Researcher: What surface does this antibody Fv cover on its target, UniProt Q9H9L3?

Target sequence: PRKMVAIDCEMVGTGPKGHVSSLARCSIVNYNGDVLYDEYILPPCHIVDYRTRWSGIRKQHMVNATPFKIARGQILKILTGKIVVGHAIHNDFKALQYFHPKSLTRDTSHIPPLNRKADCPENATMSLKHLTKKLLNRDIQVGKSGHSSVEDAQATMELYKLVEVEWEEHLARNPP

Starting Fv: VH: QVQLVQSGAEVKKPGASVKVSCKASGYTFTDYYMHWVRQAPGQGLEWVGWIDPDSGGTFYAQKFEGRVTMTRDTSISTAYMELSRLRSDDTAVYYCARGDYSFGYEFDLWGRGTLVTVSS VL: QAVLTQPPSVSGAPGQRVTISCTGSSSNIGAGYDVHWYQQLPGTAPKLLIYDNSNRPSGVPDRFSGSKSGTSASLAITGLQAEDEADYYCQSYDFSLEAWVFGGGTQLTVL

Computed backbone of the complex, before any changes:
């Protein structure tokens, strides 16, 4: 069977008025939740808005951060050939300028059986925080200091495991 | 109606630059990647690169690195491709093509193409 | 040279079935990336014919079908008609080149 990893990214604001989202942290965990990668990443352009309230990124994190091009290469080496799990994962791939095969992608924001387990409408887009509270009885993204991408990646993997057997079988019967 | 309208044909000399435009209408310009693909006379399709109109981010095929620049103006829903230091083998029809926002893989909408002729 | 390999030409009589092959490698089709097909009528821009290996966009007749297996894909056209005379291109993504890649194109002649 293919190896499976979970990914979560945090972004800062770059470009005019800080409206462009640029990658500033990426965390990858394996099936068991062990951290495979966790780096602060320096965007290739000037940071206008750290977005700290959500991103958890502060100026000091950028002092020794890995430049984007180098970090991207490291991250892509880990993702290639694997099933990659994320929450609203297209945003993570967009920030990486990376295109992962649809058949190897799992998005916990769009899995009807997962919503059903959480007593949510099957086609609703639910936040990671909400699903984690309902299904894992755990609070993530607590406080006002921003999100932890390690914590979020670990939660995402655990959520997927709740529906993994059902969903993998569904995808095998209904290839994308 | 959903369409991509490209600028007219260009004749250039070797060493010059050309800038081709592609105006989107009938859909939200910033929701989709814009790709550029070229086709030399009697030849196949060759991918040049993409721009994300939302962020302005770009990615170019290795063959074109250093010679191509892709830009956009979101206020007029227009993407641009500029190719510099033109050679005779850059003679081709240059197409813009829309890629899906989430994954950007298939090109579901194409412009009619812009012929760029490079001759001395 | 094209990254994906297609036969340069195929032909068939009206009403017949033809297939066009598209052969890739472990860095594109074999890595799990889907195959898309484009039809290019003479003097026109390419048009999306098949996406995600086997899906037809609205307006494409069901006599066009696609499949993928291993590192290869195939486009089948049944009930061949004169207006099918065109060039056909397969397309995928190659992760080692980080590029969208096309086949060299196949010229279909209707006899």

Modeller: Mainly a loop bearing Phe99 and Lys102, alongside helical residues His90 and Lys94. Binder residues carry VH or VL, unlabelled residues are the target's, and numbering is sequential along each chain. Every structure and effect on binding here is computed, not measured.

Researcher: What happens with VH S55A + VH F103Y + VL H36Y?

Modeller: VH Ser55 rests against Val20 and VH Phe103 against Lys102, while VL His36 has no consistent partner. Predicted binding is probably reduced, so the start remains the running best. VH Tyr103 meets His90 and Lys102, but VH Ala55 only grazes Val20, as VL Tyr36 does Lys102. The thinner Val20 contact may contribute.

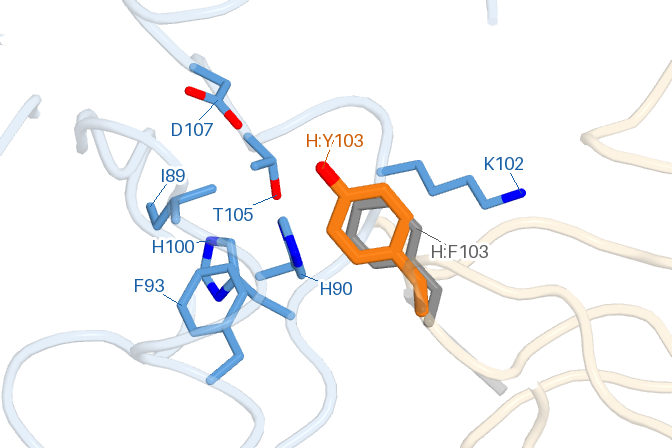
VH F103Y near His90 and Lys102, with the old side chain gray, the new one orange and target residues blue. Each close-up shows one of several predicted models, with close polar atoms joined by dashes; the text counts only contacts that most of the models share.

Researcher: And VL F95Y, in CDR-L3?

Modeller: The phenylalanine lies against Thr80. Predicted binding is improved, making this the running best. Tyrosine keeps that contact, while VL Asp52 loses its packing against Lys102. A hydroxyl might suit the polar threonine, but no new hydrogen bond explains the gain.

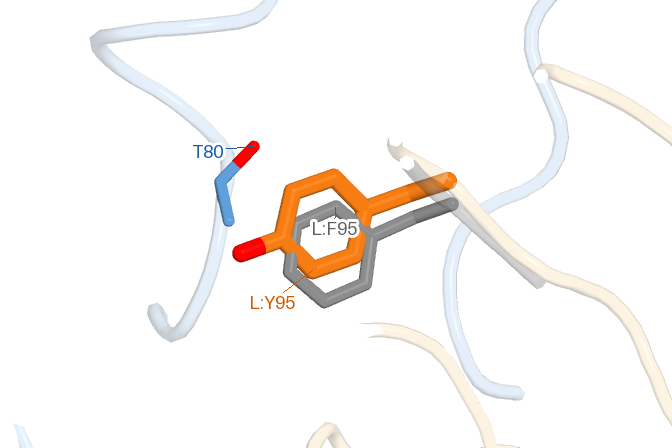
VL F95Y beside Thr80.

Researcher: What about VH F103Y + VH Y105W + VL Y95S?

Modeller: In CDR-H3, VH Phe103 touches Lys102, and VH Tyr105 meets Phe99 and hydrogen-bonds to the His100 backbone. VL Tyr95 covers Thr80. This round greatly reduces predicted binding and is dropped. VH Tyr103 adds Ile89, VH Trp105 spans Phe99, His100 and Lys102 without the hydrogen bond, and VL Ser95 leaves Thr80. Either loss could matter, despite a salt bridge gained between VH Glu106 and Lys102.

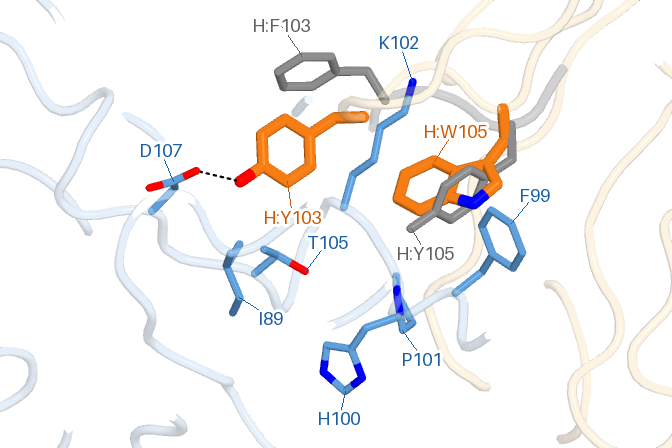
VH F103Y + VH Y105W with Ile89, Phe99, His100 and Lys102.

Researcher: What comes of VH Y33F + VH G104W?

Modeller: VH Tyr33, in CDR-H1, presses on Phe99, and VH Gly104 just brushes Lys102. Predicted binding is sharply reduced, and neither replacement is kept. The Fv can no longer be placed reliably. Tryptophan may not fit where glycine sits, though the missing hydroxyl could also matter.

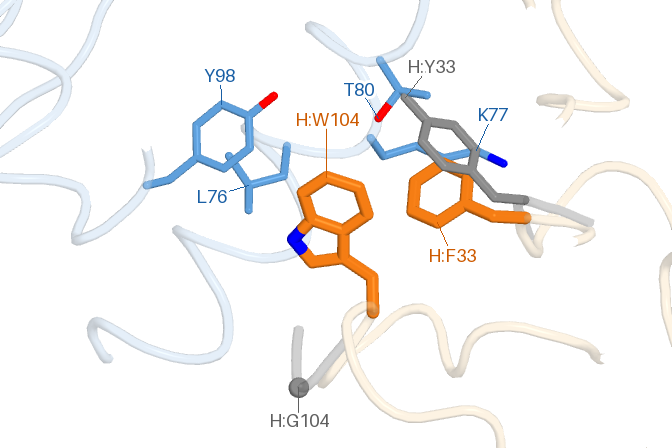
VH Y33F + VH G104W, with the old binder overlaid on the new pose, near Leu76, Lys77, Thr80 and Tyr98.

Researcher: How does VH D52E fare?

Modeller: This CDR-H2 aspartate forms a salt bridge with Lys94. Predicted binding is essentially unchanged, so aspartate stays. Glutamate keeps the bridge and leans against the lysine, while VH Phe103 loses its packing against Lys102. Either acid seems able to reach.

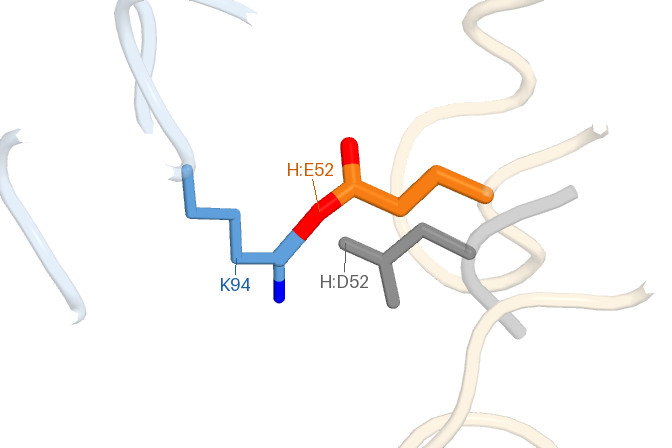
VH D52E beside Lys94.

Researcher: And VH E65Q + VH F103Y?

Modeller: VH Glu65 is a framework residue without a regular partner, and VH Phe103 lies along Lys102. The pair leaves predicted binding about unchanged and is set aside. VH Gln65 stays unengaged, while VH Tyr103 exchanges packing for a backbone hydrogen bond to Lys102, perhaps an even trade.

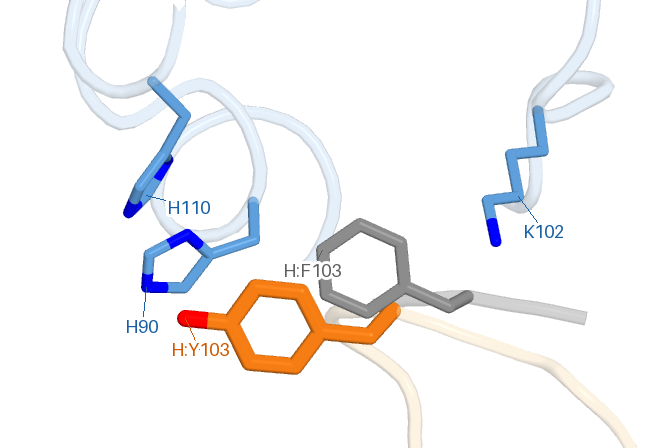
VH F103Y among His90, Lys102 and His110.

Researcher: What does VH G57T + VH F103Y + VL Y95F do?

Modeller: VH Gly57, in CDR-H2, makes no lasting contact, while VH Phe103 meets Lys102 and VL Tyr95 meets Thr80. With predicted binding roughly unchanged, the running best stands. VH Thr57 reaches Gln97, VH Tyr103 shifts to His90, and VL Phe95 retains Thr80. Lys94 gains packing from VH Tyr33 but loses its bridge to VH Asp54. Gains and losses may cancel.

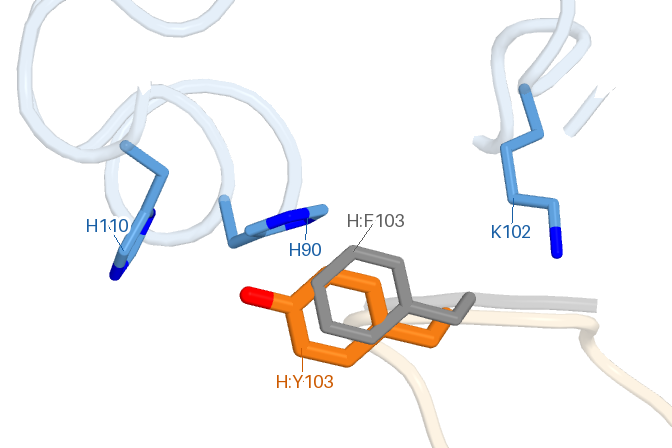
VH F103Y with His90, Lys102 and His110 nearby.

Researcher: How about VH S102T + VH F103Y?

Modeller: VH Ser102 sits against His90 and makes a backbone hydrogen bond to it, while VH Phe103 touches Lys102. Predicted binding is improved, and both replacements join the running best. VH Thr102 keeps the packing without that bond, and VH Tyr103 only skims Lys102. The contacts don't explain the gain, though branched threonine might stiffen CDR-H3.

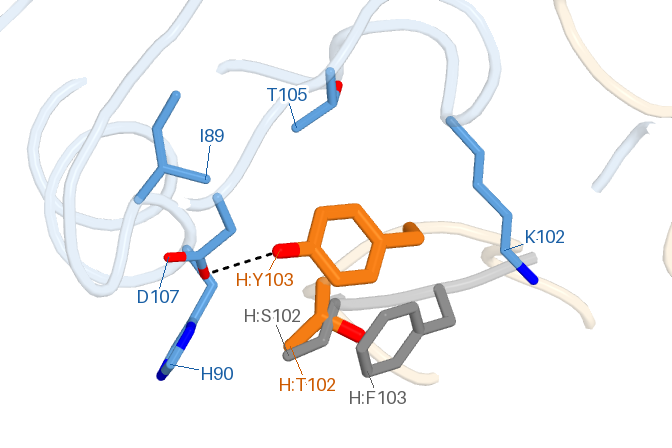
VH S102T + VH F103Y near Ile89, His90 and Lys102.

Researcher: What follows from VH D100G + VH T102S + VL Y95S?

Modeller: VH Asp100, in CDR-H3, has no regular target partner, VH Thr102 touches His90, and VL Tyr95 touches Thr80. Predicted binding is heavily reduced, so all are discarded. No dependable binding arrangement emerges. Glycine could loosen the loop, and VL Ser95 again accompanies a large loss, but neither is tested alone.

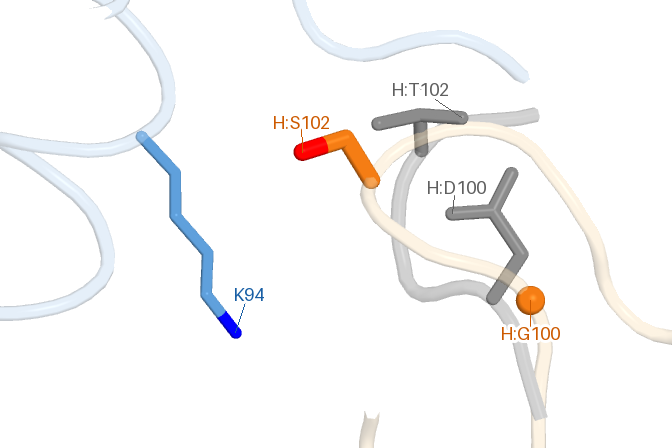
VH D100G + VH T102S near Lys94, with the old binder superimposed on the new pose.

Researcher: And VH D31N?

Modeller: This CDR-H1 aspartate does not consistently reach the target. Predicted binding comes out much the same, and aspartate remains. Asparagine is equally unengaged, although VH Tyr101 picks up His90. The charge here appears unimportant.

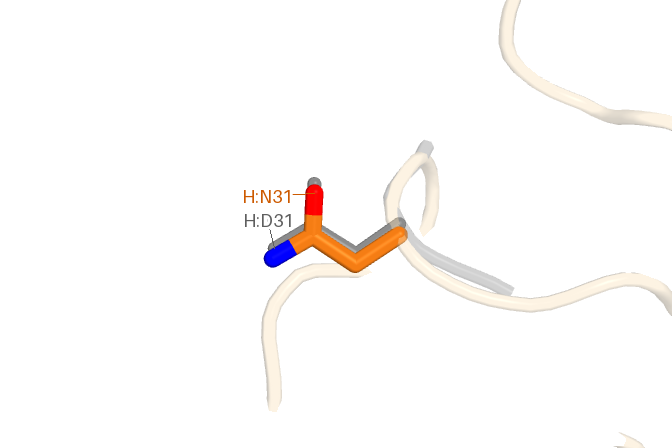
VH D31N, with no target residue near enough to draw.

Researcher: What about VH W50S?

Modeller: This CDR-H2 tryptophan lies across Gln97 and Phe99. Serine leaves predicted binding greatly reduced and is rejected. The Fv's placement becomes uncertain, plausibly because so small a side chain cannot replace a broad ring against Phe99.

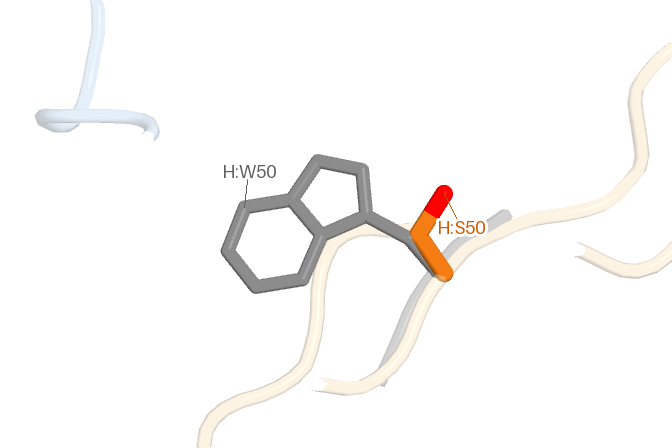
VH W50S, with the old binder overlaid on the new pose and no target residue within drawing range.

Researcher: How does VL D34E + VL N55K + VL Y95I turn out?

Modeller: VL Asp34, in CDR-L1, grazes Lys102 and Pro176; VL Asn55, in CDR-L2, lacks a stable partner; VL Tyr95 rests on Thr80. Predicted binding is improved, and the set is carried forward. VL Glu34 lies against Lys102 and hydrogen-bonds to the Lys102 and Ser103 backbones. VL Lys55 reaches Pro176, though near the like charge of Lys102. VL Ile95 adds Tyr98, and VH Tyr101 gains a hydrogen bond to Lys94. Longer reach and broader packing may help, but the credit cannot be divided.

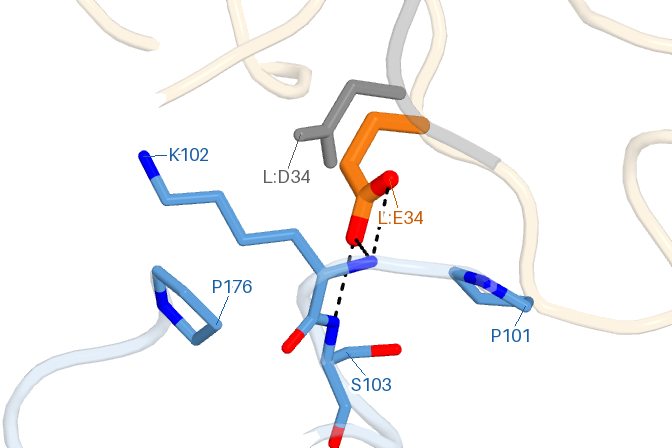
VL D34E with Pro101, Lys102, Ser103 and Pro176.

Researcher: And VH W50Y?

Modeller: The tryptophan still covers Gln97 and Phe99. Predicted binding is effectively unchanged, so it stays. Tyrosine holds Phe99, while VH Thr58 and VH Phe59 take up Gln97. VH Tyr105 adds packing against His100, and VL Ile95 loses Thr80. Given serine's result, an aromatic ring seems to be what counts.

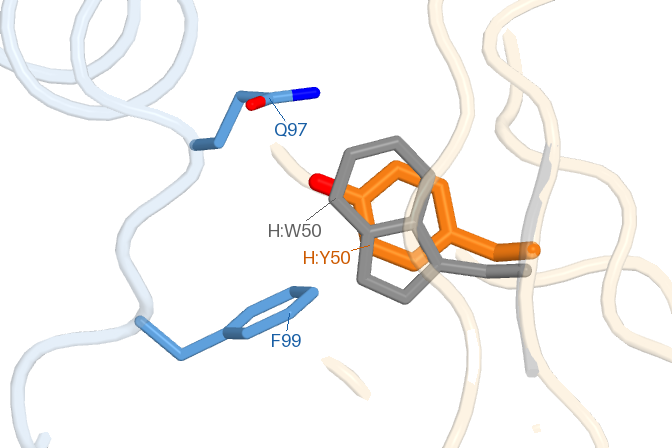
VH W50Y beside Gln97 and Phe99.

Researcher: What happens with VH Y105F?

Modeller: The tyrosine contacts Phe99 and hydrogen-bonds to the His100 backbone. Removing its hydroxyl leaves predicted binding about level, and tyrosine is retained. Phenylalanine meets Phe99 and Lys102. VH Tyr101 switches to the Phe93 and Lys94 backbones, VH Asp54 loses its bridge, and VL Ile95 leaves Thr80. The His100 bond looks dispensable, so its loss alone hardly explains the earlier VH Y105W round.

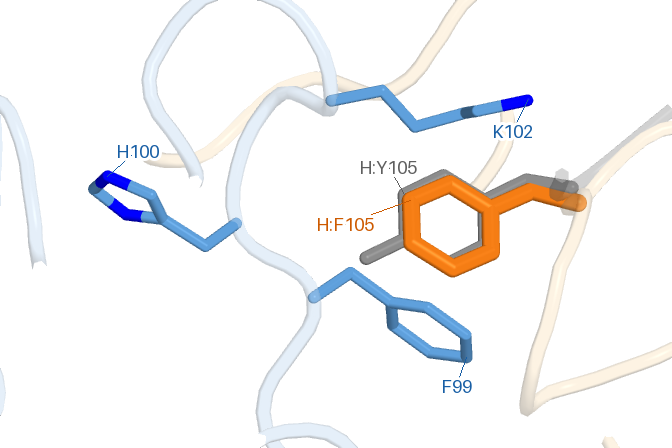
VH Y105F with Phe99, His100 and Lys102.

Researcher: Which design is best overall?

Modeller: The one carrying VH S102T + VH F103Y + VL D34E + VL N55K + VL F95I. Its predicted binding is greatly improved over the start, with a confidently modelled interface.

Final Fv: VH: QVQLVQSGAEVKKPGASVKVSCKASGYTFTDYYMHWVRQAPGQGLEWVGWIDPDSGGTFYAQKFEGRVTMTRDTSISTAYMELSRLRSDDTAVYYCARGDYTYGYEFDLWGRGTLVTVSS VL: QAVLTQPPSVSGAPGQRVTISCTGSSSNIGAGYEVHWYQQLPGTAPKLLIYDNSKRPSGVPDRFSGSKSGTSASLAITGLQAEDEADYYCQSYDISLEAWVFGGGTQLTVL

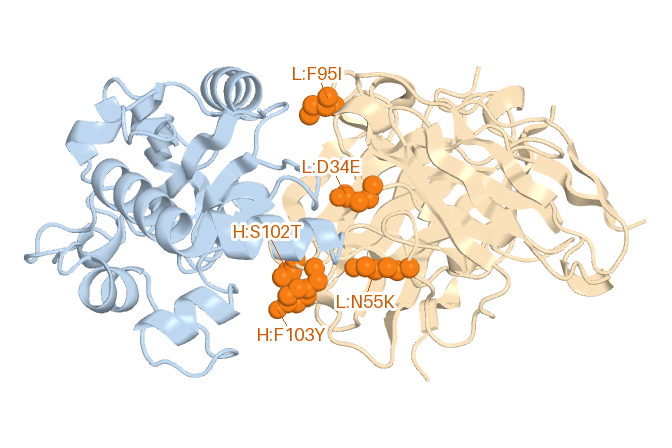
The whole final complex, target pale blue and binder pale orange, with side chains that differ from the start as orange spheres.

Researcher: So what does this target want from a binder?

Modeller: The predictions favor aromatic rings around Phe99, from VH positions 33, 50 and 105 and VL positions 33, 93 and 100. They favor acids facing the positive charges: VH Asp52 and VH Asp54 at Lys94, VL Asp52 at Lys102, and VL Glu98 at Arg72. In combination, they also favor VH Thr102 against His90, VL Glu34 reaching the loop backbone, and a substantial side chain at VL 95 by Thr80. They argue against serine at VH 50 and, less certainly because other replacements accompany them, serine at VL 95, glycine at VH 100, and tryptophan at VH 104 or VH 105.